# Mutations in an antibody Fv designed against GrdX

The target is the GrdX protein from Lactobacillales.

Target sequence: MKIITNNPLVAKEIDNIPIDFIEGSYRDVLLKAHRDIVENSYALLTHPLSGSIKPNETVYKSIIVAPQKSHSVDMESLVIVEKAIDVYDHFQEMRKTPDWNERILEDFAVVDFHIIQGAISQIQVPPRYL

Starting Fv, each chain numbered sequentially: VH: EVQLVESGGGLVKPGGSLKLSCTASGFTSEFDVMSWVRQTPEKRLEWVAFIYLVGDPTYYPDTVKGRFTISRDNAENTLYLQMSSLKSEDTAIYYCAREVDSAREYWGLGTTLTVSS VL: DIQMTQSPSSLSASLGGRVTITCKASQDISKRLAWYQHKPGKGPRLLIHYASLLLPGIPSRFSGSGSGRDYSFSISNLEPEDVATYYCLQRKPPRSFGAGTKLELK

Structure prediction before any mutation:
Amino acid sequence: MKIITNNPLVAKEIDNIPIDFIEGSYRDVLLKAHRDIVENSYALLTHPLSGSIKPNETVYKSIIVAPQKSHSVDMESLVIVEKAIDVYDHFQEMRKTPDWNERILEDFAVVDFHIIQGAISQIQVPPRYL
Amino acid sequence: EVQLVESGGGLVKPGGSLKLSCTASGFTSEFDVMSWVRQTPEKRLEWVAFIYLVGDPTYYPDTVKGRFTISRDNAENTLYLQMSSLKSEDTAIYYCAREVDSAREYWGLGTTLTVSS
Amino acid sequence: DIQMTQSPSSLSASLGGRVTITCKASQDISKRLAWYQHKPGKGPRLLIHYASLLLPGIPSRFSGSGSGRDYSFSISNLEPEDVATYYCLQRKPPRSFGAGTKLELK
């Protein structure tokens, strides 16, 4: 599995999962996830939207994907990422992401980092018999 | 199993207003999409409104933009279509549809709107 | 809004035969195209998503292809239950349908 992210805090602090770092926008992260799903048979392990943060408020997003054994497109992942791009574009049409100062950008980076760190913990629980 | 039941159709004069309702049973997800789709007497289909349940962005084609408003009530698990400035061209069977993350779609049986003098 | 031109408006074909329906978009829709089957008294049924991906439970005799603005849909080994009207739908918001193709058996 790998993390697709534009968040430099995630790229800096997470060293045990491959990082696919995107020098670009939230939308560029979504487009890379879409391309990996369609072209490279990846599936989403995390949702590309947050219910708690509007996609025109933050500049940062991290998404965890994993390759499938199947070489077919994962239709559920494709539907989810298509919807996410549509929602992102709609919010950007209503209001562009503000030109945040560095402190607010750092806060958004930390929020994204905590969300993805929690998701990693959920994914990495080993399936062991007790 | 998800079931969708539309209601509120009827006969309305041109220029009038009407509100359609769609009650969903079964399940709810914040990432679903809900829609209104109409079939005209000429058997044409038109996707007249949809709403993403994440953040509630809404979409309308030019044919109804400014006249129709889609909305929802999560507590009642109900979708609405408020229609105003109705025209004879709005005469149709109106279907409610729900799209879930698995690309699965659920459709109601429709409710009929007739706009006539 | 994106306009969809669907052809033909009607088809008549024999059991076991093959038919092809086309849709052309007024602009690039990047494979964001679905195919629906609609029978009287029922809601539309989604058959194909993303131009070529069959939904679970849809027979492999249904197929779709295309990219950019140009898309096609085919049914092989026609069966009696395939009598319906078929629609393309482009899925860039706002969504729009083609005019439909009524399929009848000879």

All structures and outcomes here come from computation, and none has been measured.

## Heavy V33T

Heavy V33, in CDR-H1, rests against K83 on a target helix. Given V33T, the variant is expected to surpass the starting design in binding, and it becomes the working design. Threonine only grazes K83, but the heavy F31 backbone now hydrogen-bonds to that lysine, and light Y50 reaches target H34. The benefit may come from these surrounding adjustments.

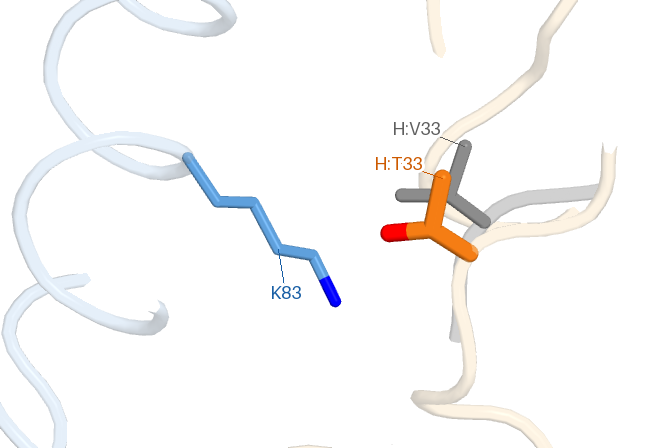
Heavy V33T beside target K83, with the old side chain gray, the new one orange and target residues blue. These views use one predicted model apiece and draw its polar contacts as dashes; the description keeps to bonds found in a majority of the models.

## Light L53Y

Light L53, in CDR-L2, lies against target V73 and M75. The L53Y variant behaves in the model as a severely compromised binder and is dropped. Tyrosine keeps both contacts, yet heavy Y52 loses its hold on target D86 and heavy A103 leaves M75. Although heavy F31 and T58 gain contacts, the larger ring may shift the Fv into a poorer position.

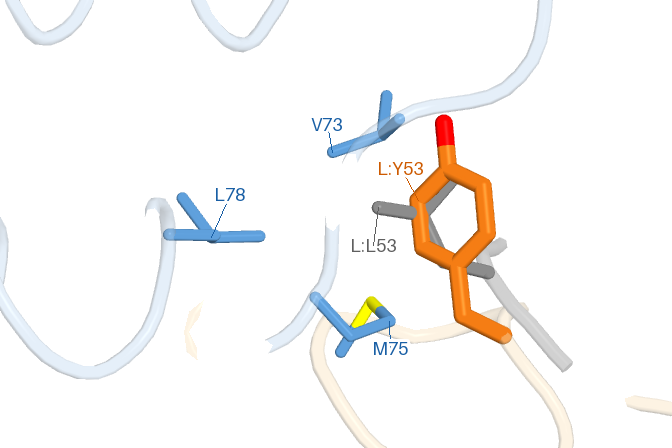
Light L53Y with target V73, M75 and L78.

## Heavy A103G

Heavy A103, in CDR-H3, contacts target M75. The predicted effect of A103G on binding is favorable, and the mutation is kept. Glycine only brushes M75 and V79, while heavy D101 gains a salt bridge to target K83 and heavy V54 meets target L49. Removing the methyl group may give the loop room or flexibility to make that charge pair.

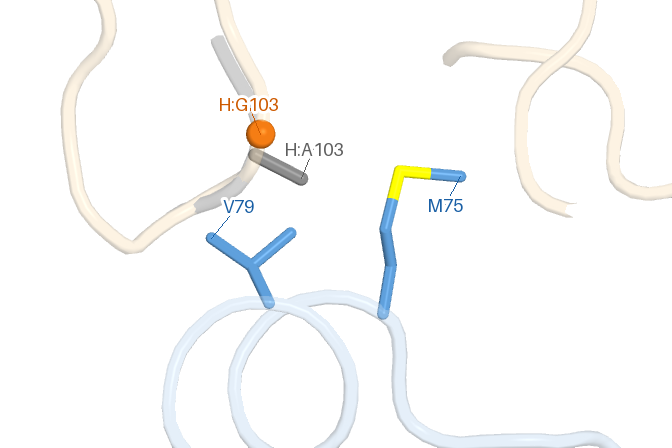
Heavy A103G with target M75 and V79.

## Light R32Y

Light R32, in CDR-L1, forms salt bridges with the target's helical E82 and D86. With R32Y, the variant is expected to fall far short of the working design and is discarded. No reliable pose emerges, so its contacts are unknown. A neutral ring cannot pair with the acids as arginine does, which is a likely cause.

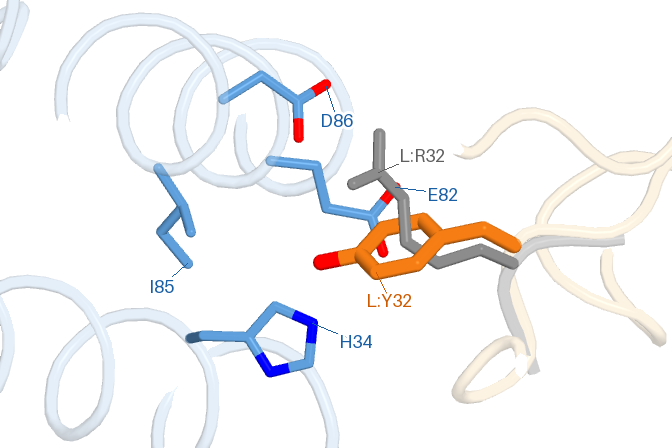
Light R32Y, overlaid on the earlier design's pose, with target H34, E82, I85 and D86.

## Light Y50E and light P93L

Light Y50, in CDR-L2, covers target V38, L78 and E82, while light P93, in CDR-L3, meets D86. The double variant is modelled as a much poorer binder, and neither mutation is kept. Of the tyrosine's partners, E50 retains only L78 and puts a negative charge near E82. L93 scarcely reaches D86. Repulsion and lost packing are plausible causes, but the two mutations' effects cannot be separated.

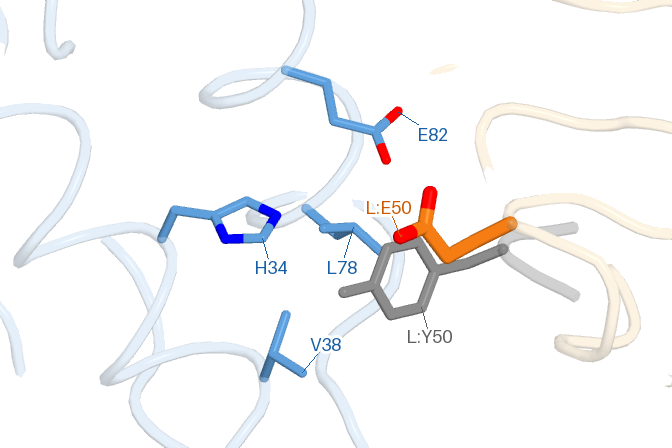
Light Y50E with target H34, V38, L78 and E82.

## Heavy F31Y and heavy G55Y

Heavy F31, in CDR-H1, contacts target loop residues H47 and L49, and its backbone bonds to K83. Heavy G55, in CDR-H2, makes only marginal contact with target F91. Together, F31Y and G55Y have a favorable predicted effect, and both enter the working design.

Y31 preserves the phenylalanine's contacts. Y55 hydrogen-bonds to the backbone of target G51 and I53 and lies against K54, P55 and F91, spanning loop and helix. Heavy P57 and Y59 also gain contacts, with target F91 and H90 respectively. Filling the space beside the glycine could explain the gain, though neither mutation is tested alone.

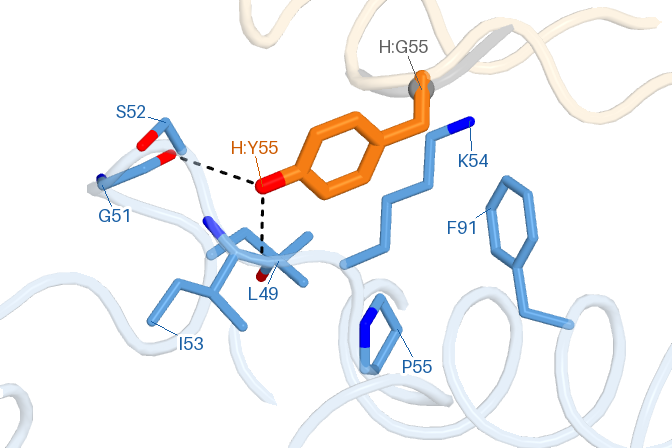
Heavy G55Y with target L49, G51, S52, I53, K54, P55 and F91.

## Heavy Y52R and heavy D101F

Heavy Y52, in CDR-H2, sits against target K83, D86 and V87 and hydrogen-bonds to D86. Heavy D101, in CDR-H3, pairs with K83, hydrogen-bonds to H47 and touches I80. Given Y52R and D101F, binding is expected to fall well below that of the working design, which stands. The model cannot place this variant with confidence. Removing an acidic partner of K83 while adding a positive charge nearby may be responsible, but either mutation could dominate.

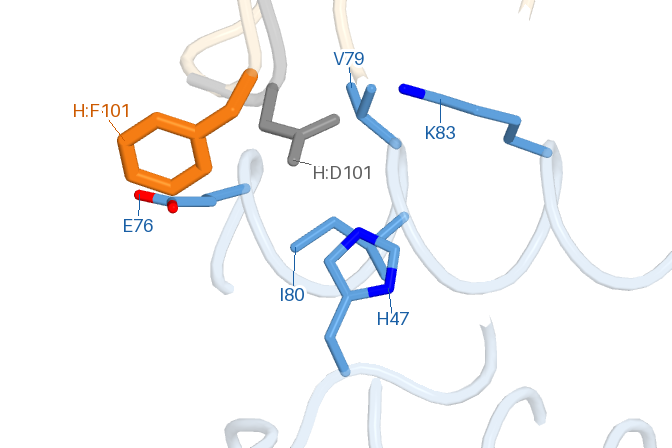
Heavy D101F, overlaid on the earlier design's pose, with target H47, E76, V79, I80 and K83.

## Light L54I

Light L54, in CDR-L2, lies at the fringe of the interface, just grazing target M75. The L54I variant is modelled as roughly equivalent to the working design and is not adopted. Isoleucine is just as peripheral, so exchanging these similar side chains probably changes little that the target encounters.

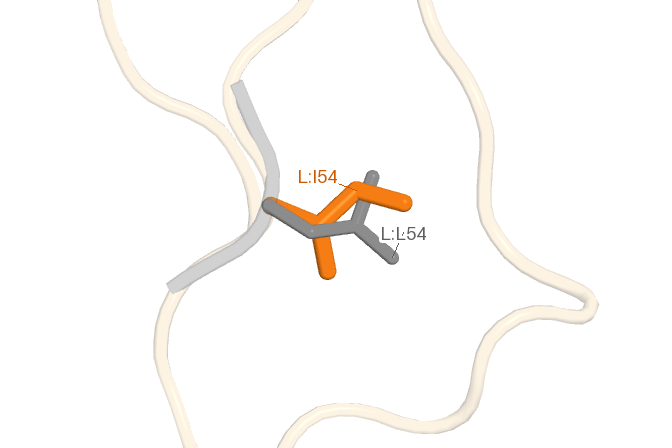
Light L54I, with no target residue close enough to be drawn.

## Heavy P57S

Heavy P57, in CDR-H2, rests against the target's helical H90 and F91. P57S has essentially no predicted effect on binding, and proline stays. Serine gives up F91 but remains against H90 and hydrogen-bonds to it. The polar gain may offset the nonpolar loss.

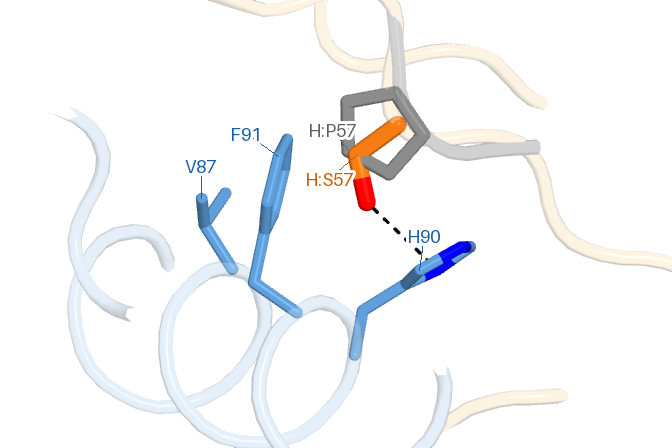
Heavy P57S with target V87, H90 and F91.

## Heavy Y52D

The heavy Y52 ring covers target K83, D86 and V87, with a hydrogen bond to D86. With Y52D, the variant is expected to bind less well than the working design and is set aside. Aspartate hardly reaches K83 or V87 and loses D86. Heavy Y55 also shifts, gaining target L49 and V87 but losing its bond to I53. The position seems to favor tyrosine's broad surface and hydroxyl, which neither aspartate nor arginine reproduces.

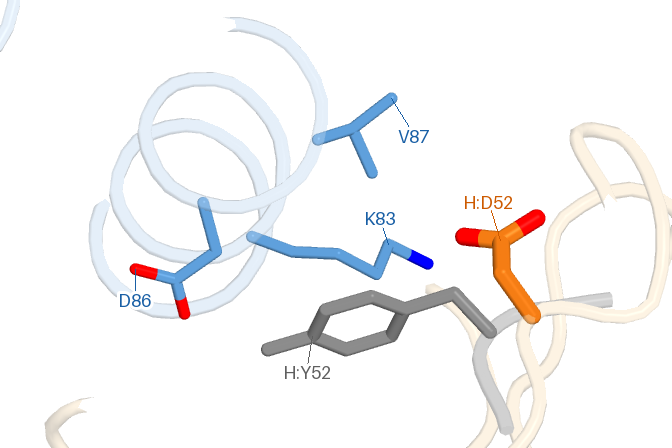
Heavy Y52D with target K83, D86 and V87.

## Light Y50N

Light Y50 spans target V38, L78 and E82. The Y50N variant behaves as a weaker binder in the model, so tyrosine is retained. Asparagine holds only L78, as glutamate did. Since a neutral replacement also fares poorly, the ring's reach across this partly nonpolar patch probably matters regardless of charge.

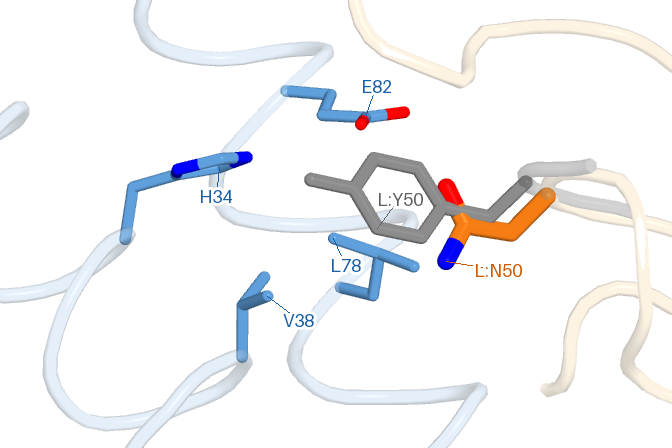
Light Y50N with target H34, V38, L78 and E82.

## Heavy Y31Q

Heavy Y31 lies against target H47 and L49 and bonds to K83 through its backbone. The computed effect of Y31Q on binding is negligible, and the working design is unchanged. Glutamine loses L49 but hydrogen-bonds to H47, and the backbone bond persists. An aromatic ring therefore appears dispensable here, perhaps because a polar contact can stand in for it.

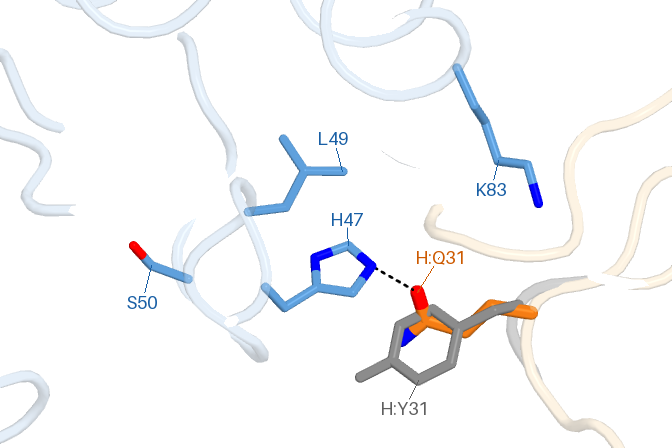
Heavy Y31Q with target H47, L49, S50 and K83.

## Heavy S102D and light R32V

Heavy S102, in CDR-H3, skims target M75 and E76, while light R32 bridges E82 and D86. Given S102D and R32V, the variant is expected to trail the working design by a wide margin and is rejected. D102 remains marginal. V32 makes neither salt bridge and hardly reaches E82, which light Y50 also releases. The lost charge pairs are a likely cause, although the added acid near E76 may contribute.

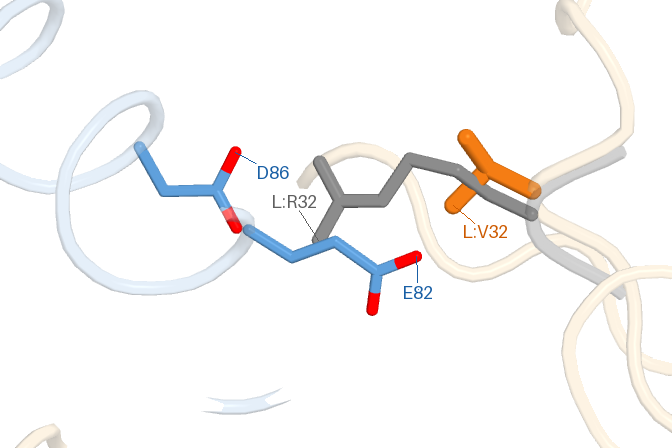
Light R32V with target E82 and D86.

## Light R32L

Here light R32, the partner of target E82 and D86, is mutated alone. The R32L variant is modelled as a poorer binder and is not kept. Leucine still touches E82, but both salt bridges disappear, as does the light Y50 contact with E82. A new hydrogen bond from light H49 to E82 apparently does not compensate. All the uncharged replacements tried here accompany a decline, suggesting that the positive charge matters.

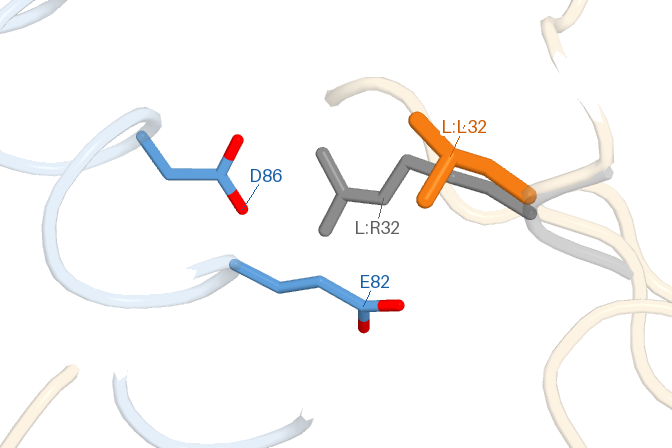
Light R32L with target E82 and D86.

## The final design

The best design carries heavy V33T, A103G, F31Y and G55Y, with the light chain unchanged. It is predicted to bind far better than the starting Fv, and its interface is modelled with confidence.

Final sequence: VH: EVQLVESGGGLVKPGGSLKLSCTASGFTSEYDTMSWVRQTPEKRLEWVAFIYLVYDPTYYPDTVKGRFTISRDNAENTLYLQMSSLKSEDTAIYYCAREVDSGREYWGLGTTLTVSS VL: DIQMTQSPSSLSASLGGRVTITCKASQDISKRLAWYQHKPGKGPRLLIHYASLLLPGIPSRFSGSGSGRDYSFSISNLEPEDVATYYCLQRKPPRSFGAGTKLELK

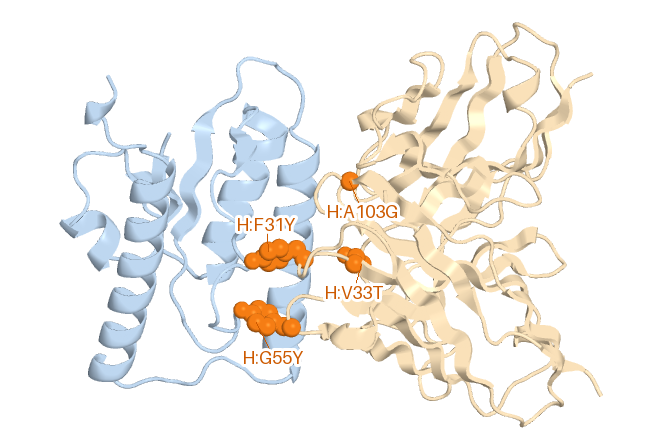
The whole final complex, with the target pale blue, the binder pale orange and side chains that differ from the start as orange spheres.

## What the predictions favor against GrdX

The predictions favor matching the charges on the target helix bearing E82, K83 and D86. Arginine at light 32 pairs with both acids, and aspartate at heavy 101 pairs with the lysine, though that aspartate is never mutated alone.

Tyrosines carry much of the surrounding interface: heavy 52 over K83, D86 and V87, light 50 over V38, L78 and E82, and heavy 55 between the G51–P55 loop and F91. The evidence for heavy 55 comes from a paired mutation. Threonine is preferred to valine at heavy 33, and glycine to alanine at heavy 103. There is more latitude at heavy 31 (tyrosine or glutamine), heavy 57 (proline or serine) and light 54 (leucine or isoleucine).

The predictions argue against removing the charge at light 32, replacing the rings at heavy 52 or light 50 with short polar or acidic side chains, and enlarging light L53 to tyrosine beside target V73 and M75.